# Substitutions in a minibinder against a DUF5655 protein

The starting design is a 78-residue, three-helix minibinder that lies against a largely loop-built surface of a DUF5655 domain-containing protein from Bacteroidota.

Target: MWTCPICAREFTATNQLHSCRERNLGDFLAGKSAHTVDLFDHLITEFLQLAPVKAYPTKSMIALGLKTNFAYVTQLGKNFIDVVFPFDEIYDDNLCFAKIKTVPGTNQHNHHFRMYLKEDINDEVRGFMRKSLEAES

Starting binder: MSSFLEFDEEDLRELKDDLEEADDRLERARKHFSPEKFRRIKEVIDEALEEYEKAKNAEELFERFIEMRRESLAIARQ

The binder's N-terminal loop and the start of helix 1 meet target K78, N79 and F80. Further along, binder D18 forms a salt bridge with target R114, and H32 reaches target D92 and D93. Binder F33, I41, L73 and A76 gather around target L95, while F62, F65, I66 and R69 of helix 3 lean against target Y116.

All structures and binding effects here are computed predictions, not experimental findings. Each step changes the current lead, the best binder so far, and is compared with it.

## Around target D92 and L95

Problem: In step 1, does A29K make the binder stickier? Binder A29, in helix 1, only grazes target D92.

Solution: No, it is predicted to be less sticky, and the model cannot place it reliably. Lysine might seem a natural partner for aspartate, but this spot may lack room for a long side chain.

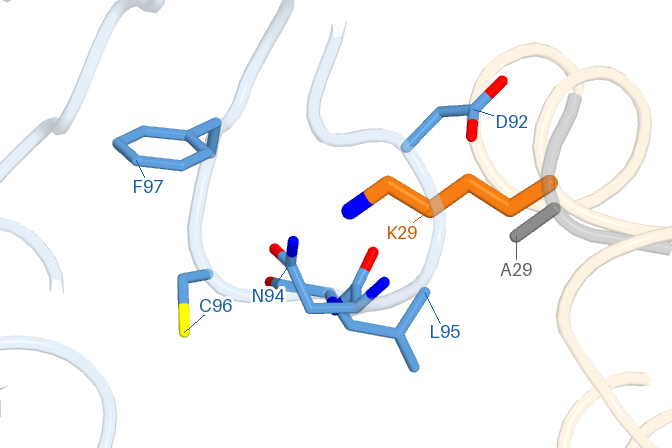
Binder A29K beside target D92 and N94 to F97, with the old side chain gray, the new one orange and target residues blue. Throughout, dashed lines are the polar contacts of just the one model drawn; the text counts only contacts that most of the models share.

Problem: Are R25E and F33L together harmful or helpful in step 2? Binder R25, in helix 1, brushes target N94, L95, F97 and A98; F33, in the following loop, rests on target L95.

Solution: Harmful, by prediction, with no dependable pose. One substitution reverses a charge and the other removes an aromatic ring, and either could be responsible.

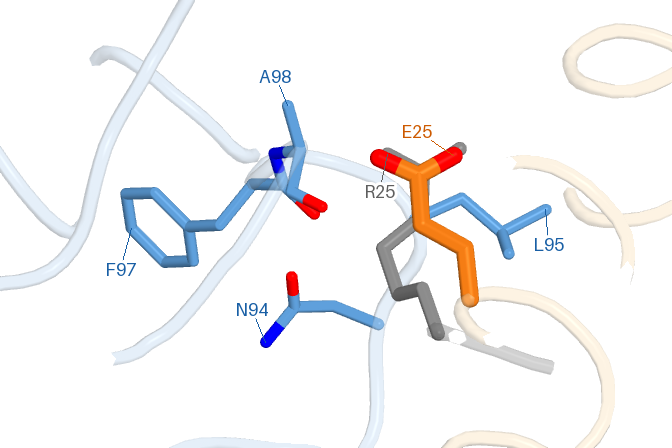
Binder R25E with target N94, L95, F97 and A98.

Problem: Suppose step 3 introduces F33L and R70K. Binder F33 touches target L95, and R70 in helix 3 forms a salt bridge with target E119. What happens to binding?

Solution: It would probably weaken, and the modelled arrangement becomes uncertain. R70K keeps its charge and F33L recurs from step 2, so suspicion falls on losing the ring, though neither step isolates it.

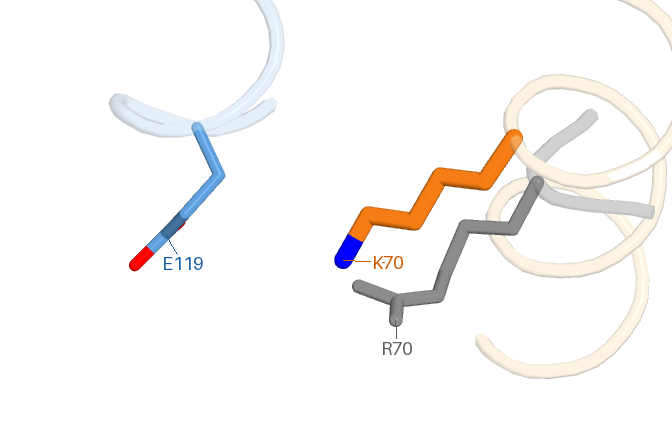
Binder R70K with target E119.

## The N-terminal loop and helix 1

Problem: Step 4 combines F7G and D11N. Binder F7, in the loop, lies against target N79, and D11 in helix 1 forms a salt bridge with target K78. In which direction does binding move?

Solution: Neither way, in the prediction. Binder G7 has no lasting contact, N11 only skims target K78, and binder E6 loses its backbone hydrogen bond to that lysine. These contacts appear dispensable in this design.

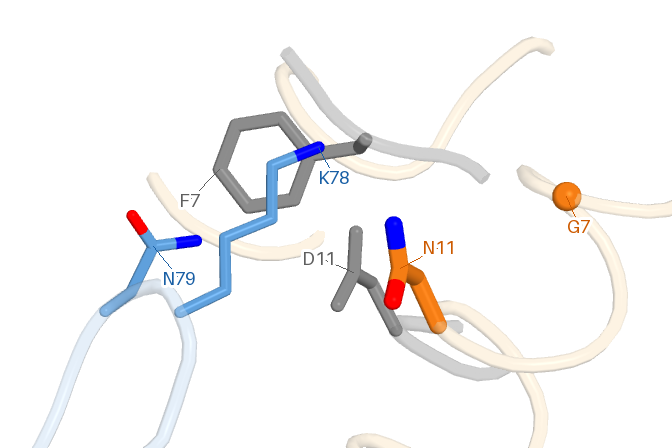
Binder D11N and F7G with target K78 and N79.

Problem: Should I expect E14L with R28L to boost binding in step 5? In helix 1, binder E14 sits against target F80, and R28 lightly touches target D92, A98 and K99.

Solution: No, expect about the same. Binder L14 still meets target F80, while L28 just reaches target D92. Leucine is chemically suited to an aromatic neighbour, yet the pair brings no predicted gain.

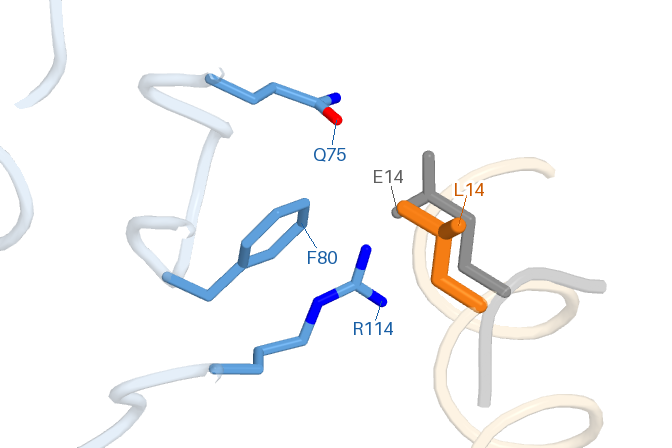
Binder E14L with target Q75, F80 and R114.

Problem: Does step 6, E6Q with E21K, retain less affinity than the current lead? Binder E6 makes a backbone hydrogen bond with target K78, and E21 in helix 1 lies against target K99.

Solution: No, predicted affinity is about the same. Binder Q6 keeps only a faint contact with target K78, and K21 puts a positive charge near target R114. Flexible side chains and surrounding water may soften that repulsion.

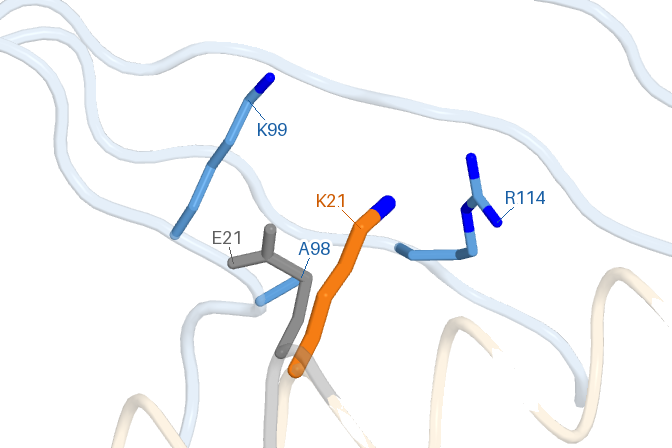
Binder E21K with target A98, K99 and R114.

Problem: Does H32S make the binder stickier in step 7? Binder H32, at the end of helix 1, hydrogen-bonds to target D92 and touches D93.

Solution: No, it is modelled as about equally sticky. Serine stays against target D93 and hydrogen-bonds to its backbone, so a small hydroxyl seems an adequate stand-in. Elsewhere, binder F4 meets target H35, and E6 loses its bond to target K78.

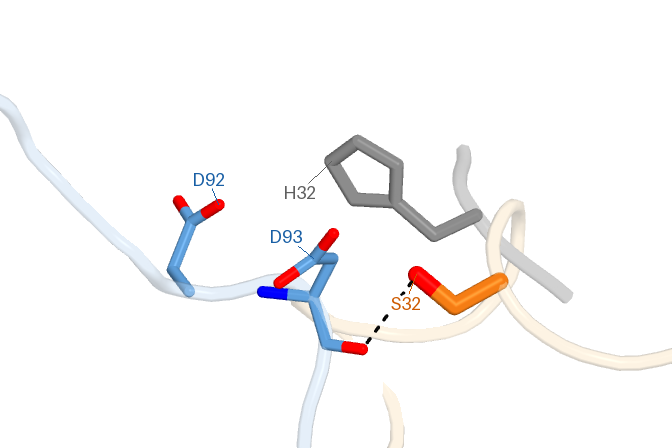
Binder H32S with target D92 and D93.

Problem: Is S2Y harmful or helpful in step 8? Binder S2, in the N-terminal loop, has no persistent target contact.

Solution: Helpful, the model predicts, and it becomes the current lead. Tyrosine lies against target L117. Binder F4 and L5 gain contacts with target H35 and N79 respectively, and E6 makes a backbone hydrogen bond with target N79, although binder I66 and R69 ease away from target Y116. The ring plausibly anchors a loose tail by covering a hydrophobic side chain.

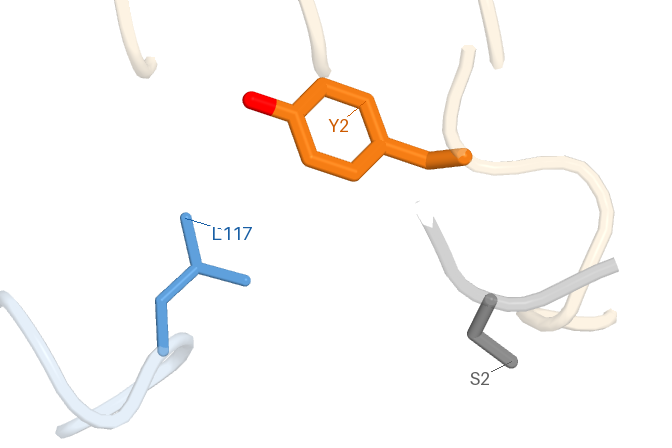
Binder S2Y with target L117.

## Helix 3 and target Y116

Problem: Suppose step 9 introduces F65L. Binder F65, in helix 3, presses against target Y116. What happens to binding?

Solution: It would probably weaken greatly, and no reliable complex emerges. Leucine is still hydrophobic, so the size and flat shape of phenylalanine seem to matter here.

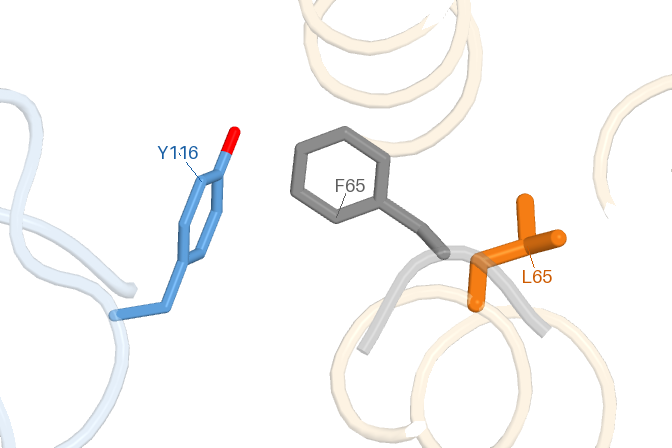
Binder F65L with target Y116.

Problem: In which direction do E6R and F62M move binding in step 10? Binder E6 makes a backbone hydrogen bond with target N79, and F62 in helix 3 contacts target Y116.

Solution: Sharply downward in the prediction, leaving the pose unresolved. Methionine may fit the tyrosine less well than a ring does, or arginine may be repelled by nearby target K78. This step cannot separate the two.

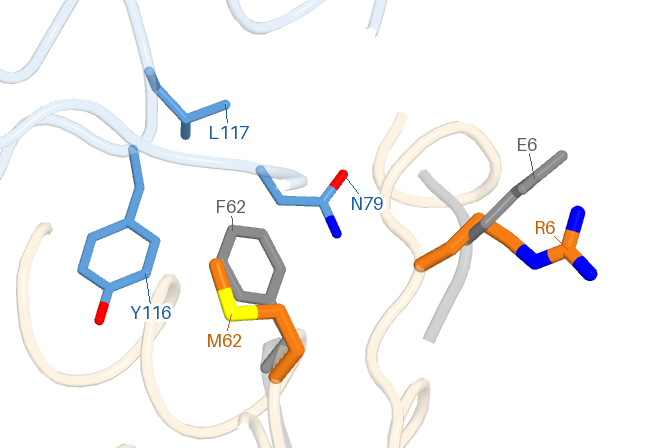
Binder F62M and E6R with target N79, Y116 and L117.

## Target F80 and the loop from D92 to F97

Problem: Should I expect E14M with H32S to boost binding in step 11? Binder E14 touches target F80 and forms a salt bridge with R114; binder H32 hydrogen-bonds to target D92 and touches both it and D93.

Solution: Yes, a boost is likely, and both substitutions enter the current lead. Binder M14 stays against target F80, while S32 hydrogen-bonds to the side chain and backbone of target D92. Binder F33 gains target D93 and N94, and R25 shifts from target A98 toward D92.

Methionine may mould to the ring, and serine may let the loop approach more closely. H32S alone was neutral, but on an earlier lead, so neither takes sole credit.

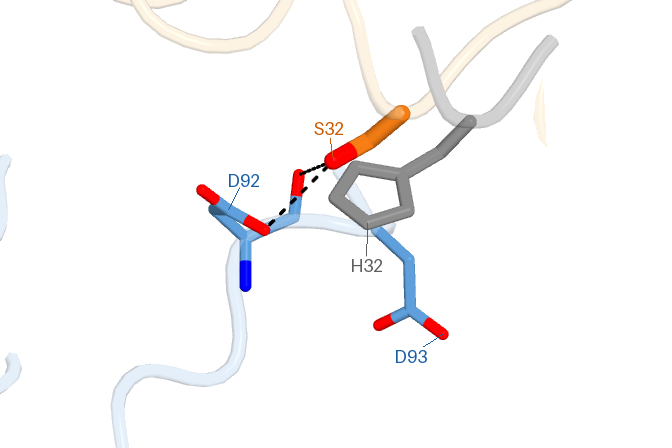
Binder H32S with target D92 and D93.

Problem: Does L73R, in step 12, retain less affinity than the current lead? Binder L73, in helix 3, sits against target L95.

Solution: No, computed affinity is about the same. Arginine keeps that contact, presumably through its long carbon stem, and hydrogen-bonds to the backbone of target L95. Binder M14 and L15 reach target Y116, but R69 slips off it and S32 loses its bond to the target D92 backbone. Gains and losses may cancel.

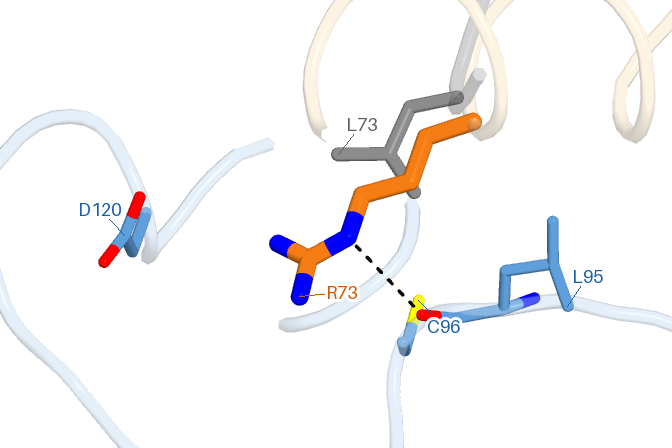
Binder L73R with target L95, C96 and D120.

## Across the three helices

Problem: Do R25L and F65W make the binder stickier in step 13? Binder R25 now touches target D92 and hydrogen-bonds to the backbone of N94 and F97; binder F65 rests against target Y116.

Solution: No, it is predicted to be far less sticky, with no settled placement. Leucine cannot make arginine's hydrogen bonds, and tryptophan may be too bulky. Either or both could explain the drop.

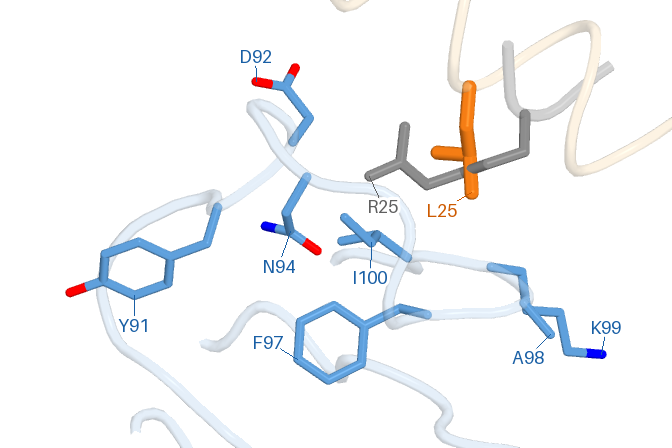
Binder R25L with target Y91, D92, N94 and F97 to I100.

Problem: Are F65N and R77M, both in helix 3, harmful or helpful in step 14? Binder F65 contacts target Y116, while R77 only brushes target E124.

Solution: Very harmful, according to the model, which finds no convincing pose. Losing the ring for a small polar group is the likelier cause, given step 9, though R77M may contribute.

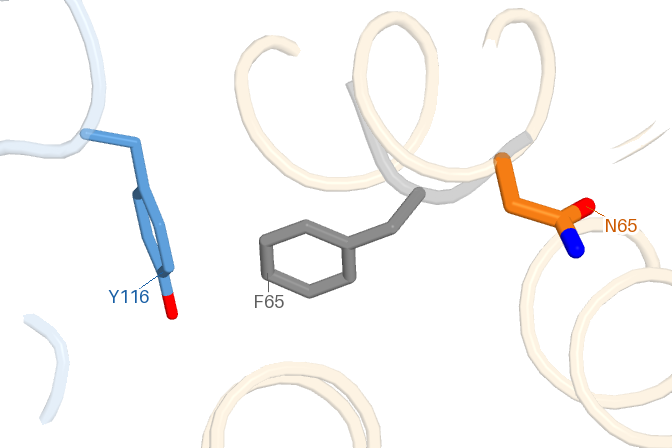
Binder F65N with target Y116.

Problem: Suppose step 15 introduces R39E. Binder R39, in helix 2, makes no regular target contact. What happens to binding?

Solution: Probably little change at all. Glutamate also stays clear of the target, although binder D18 gains contact with target R114. The reversed charge is presumably too distant to matter.

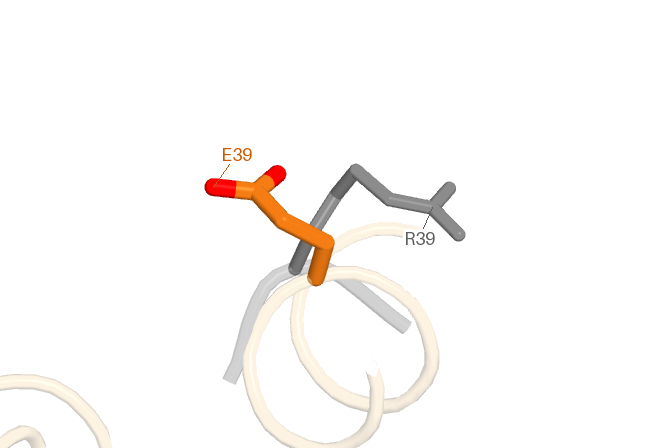
Binder R39E, with no target residue near enough to draw.

Problem: In which direction do I66M and R69Y move binding in step 16? In helix 3, binder I66 touches target L117, while R69 lies along target Y116 and forms a salt bridge with D120.

Solution: Steeply downward by prediction, and the binder's position becomes unclear. Tyrosine cannot supply the salt bridge, and methionine changes the shape offered to target L117. Their separate effects are unknown.

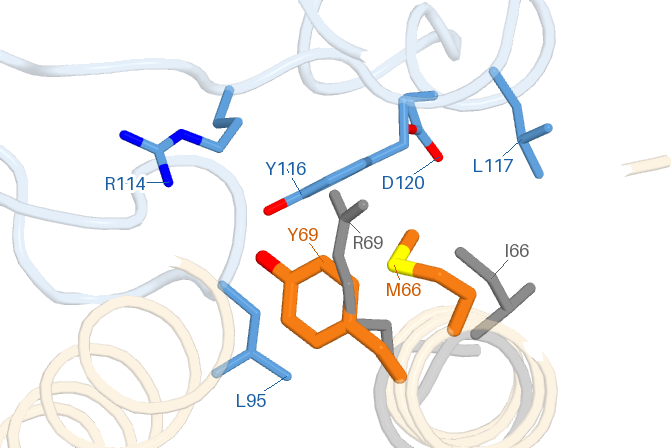
Binder R69Y and I66M with target L95, R114, Y116, L117 and D120.

Problem: Should I expect L5I with E60A to boost binding in step 17? Binder L5, in the N-terminal loop, touches target H35 and N79; E60, in helix 3, has no sustained target contact.

Solution: Yes, a boost is likely, and this becomes the current lead. Binder I5 keeps the same partners, and A60 stays off the target. Binder D8 and E10 now meet target K78, and D11 hydrogen-bonds to target N79. Branched isoleucine may steady the loop, or alanine may stabilize its helix; neither is isolated.

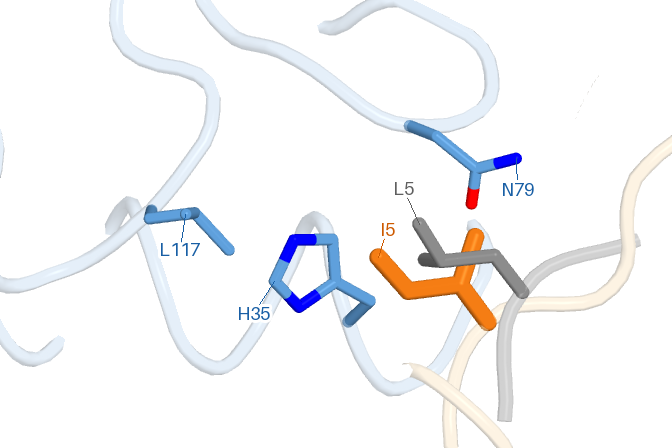
Binder L5I with target H35, N79 and L117.

Problem: Does step 18, R25M with S32D, retain less affinity than the current lead? Binder R25 touches target D92 and A98 and hydrogen-bonds to the backbone of N94 and F97. Binder S32 hydrogen-bonds to target D92 and touches it and D93.

Solution: Yes, far less is predicted, and the model offers no trustworthy pose. Methionine gives up arginine's hydrogen bonds, while aspartate brings negative charge to an already acidic loop. Both are plausible causes.

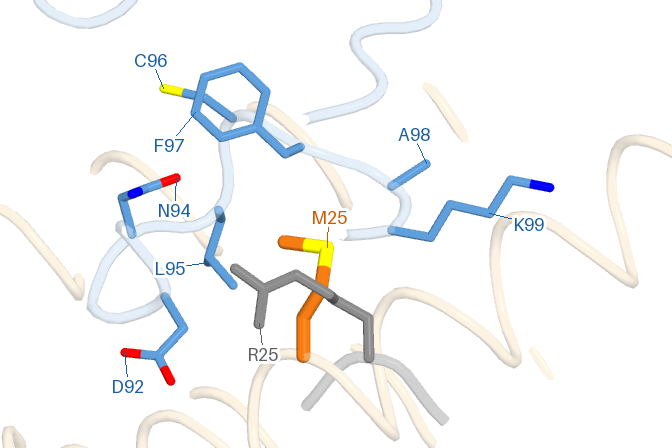
Binder R25M with target D92 and N94 to K99.

## What the target wants from a binder

The best design is the lead from step 17, carrying S2Y, L5I, E14M, H32S and E60A. Its predicted binding is far better than the starting design's, and its interface is modelled with confidence.

Final binder: MYSFIEFDEEDLRMLKDDLEEADDRLERARKSFSPEKFRRIKEVIDEALEEYEKAKNAEALFERFIEMRRESLAIARQ

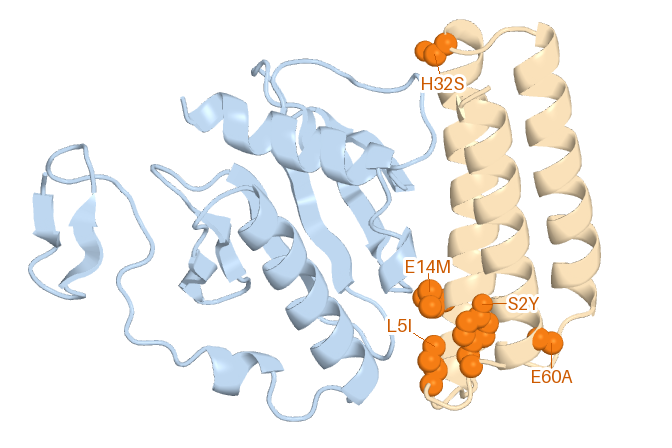
The whole final complex, with the target pale blue, the binder pale orange and side chains that differ from the start as orange spheres.

The predictions favor hydrophobic cover for target Y116 and L117. The clearest evidence supports phenylalanine at binder position 65 and tyrosine at position 2, each tested by a single substitution. Binder F62, I66 and R69 complete this patch, with R69 pairing with target D120, though they were only changed in pairs.

Along the target loop from D92 to F97, the predictions favor binder R25 for backbone hydrogen bonds, a small residue at 29, a neutral hydrogen-bonding one at 32 and F33 against target L95. The evidence for R25 and F33 also comes from paired substitutions.

The best design further sets binder I5 against target H35 and N79, M14 against target F80 and Y116, and D18 against target R114, a pairing no step tests. Acidic binder residues surround target K78, although the D11 salt bridge seemed dispensable early on. Binder positions 39 and 73 tolerate a change of charge.

The predictions argue against replacing binder F65 or placing lysine at 29. More tentatively, they discourage removing R25, F33, F62 or R69, putting arginine at 6, and adding an acid at 32 beside the target's aspartates.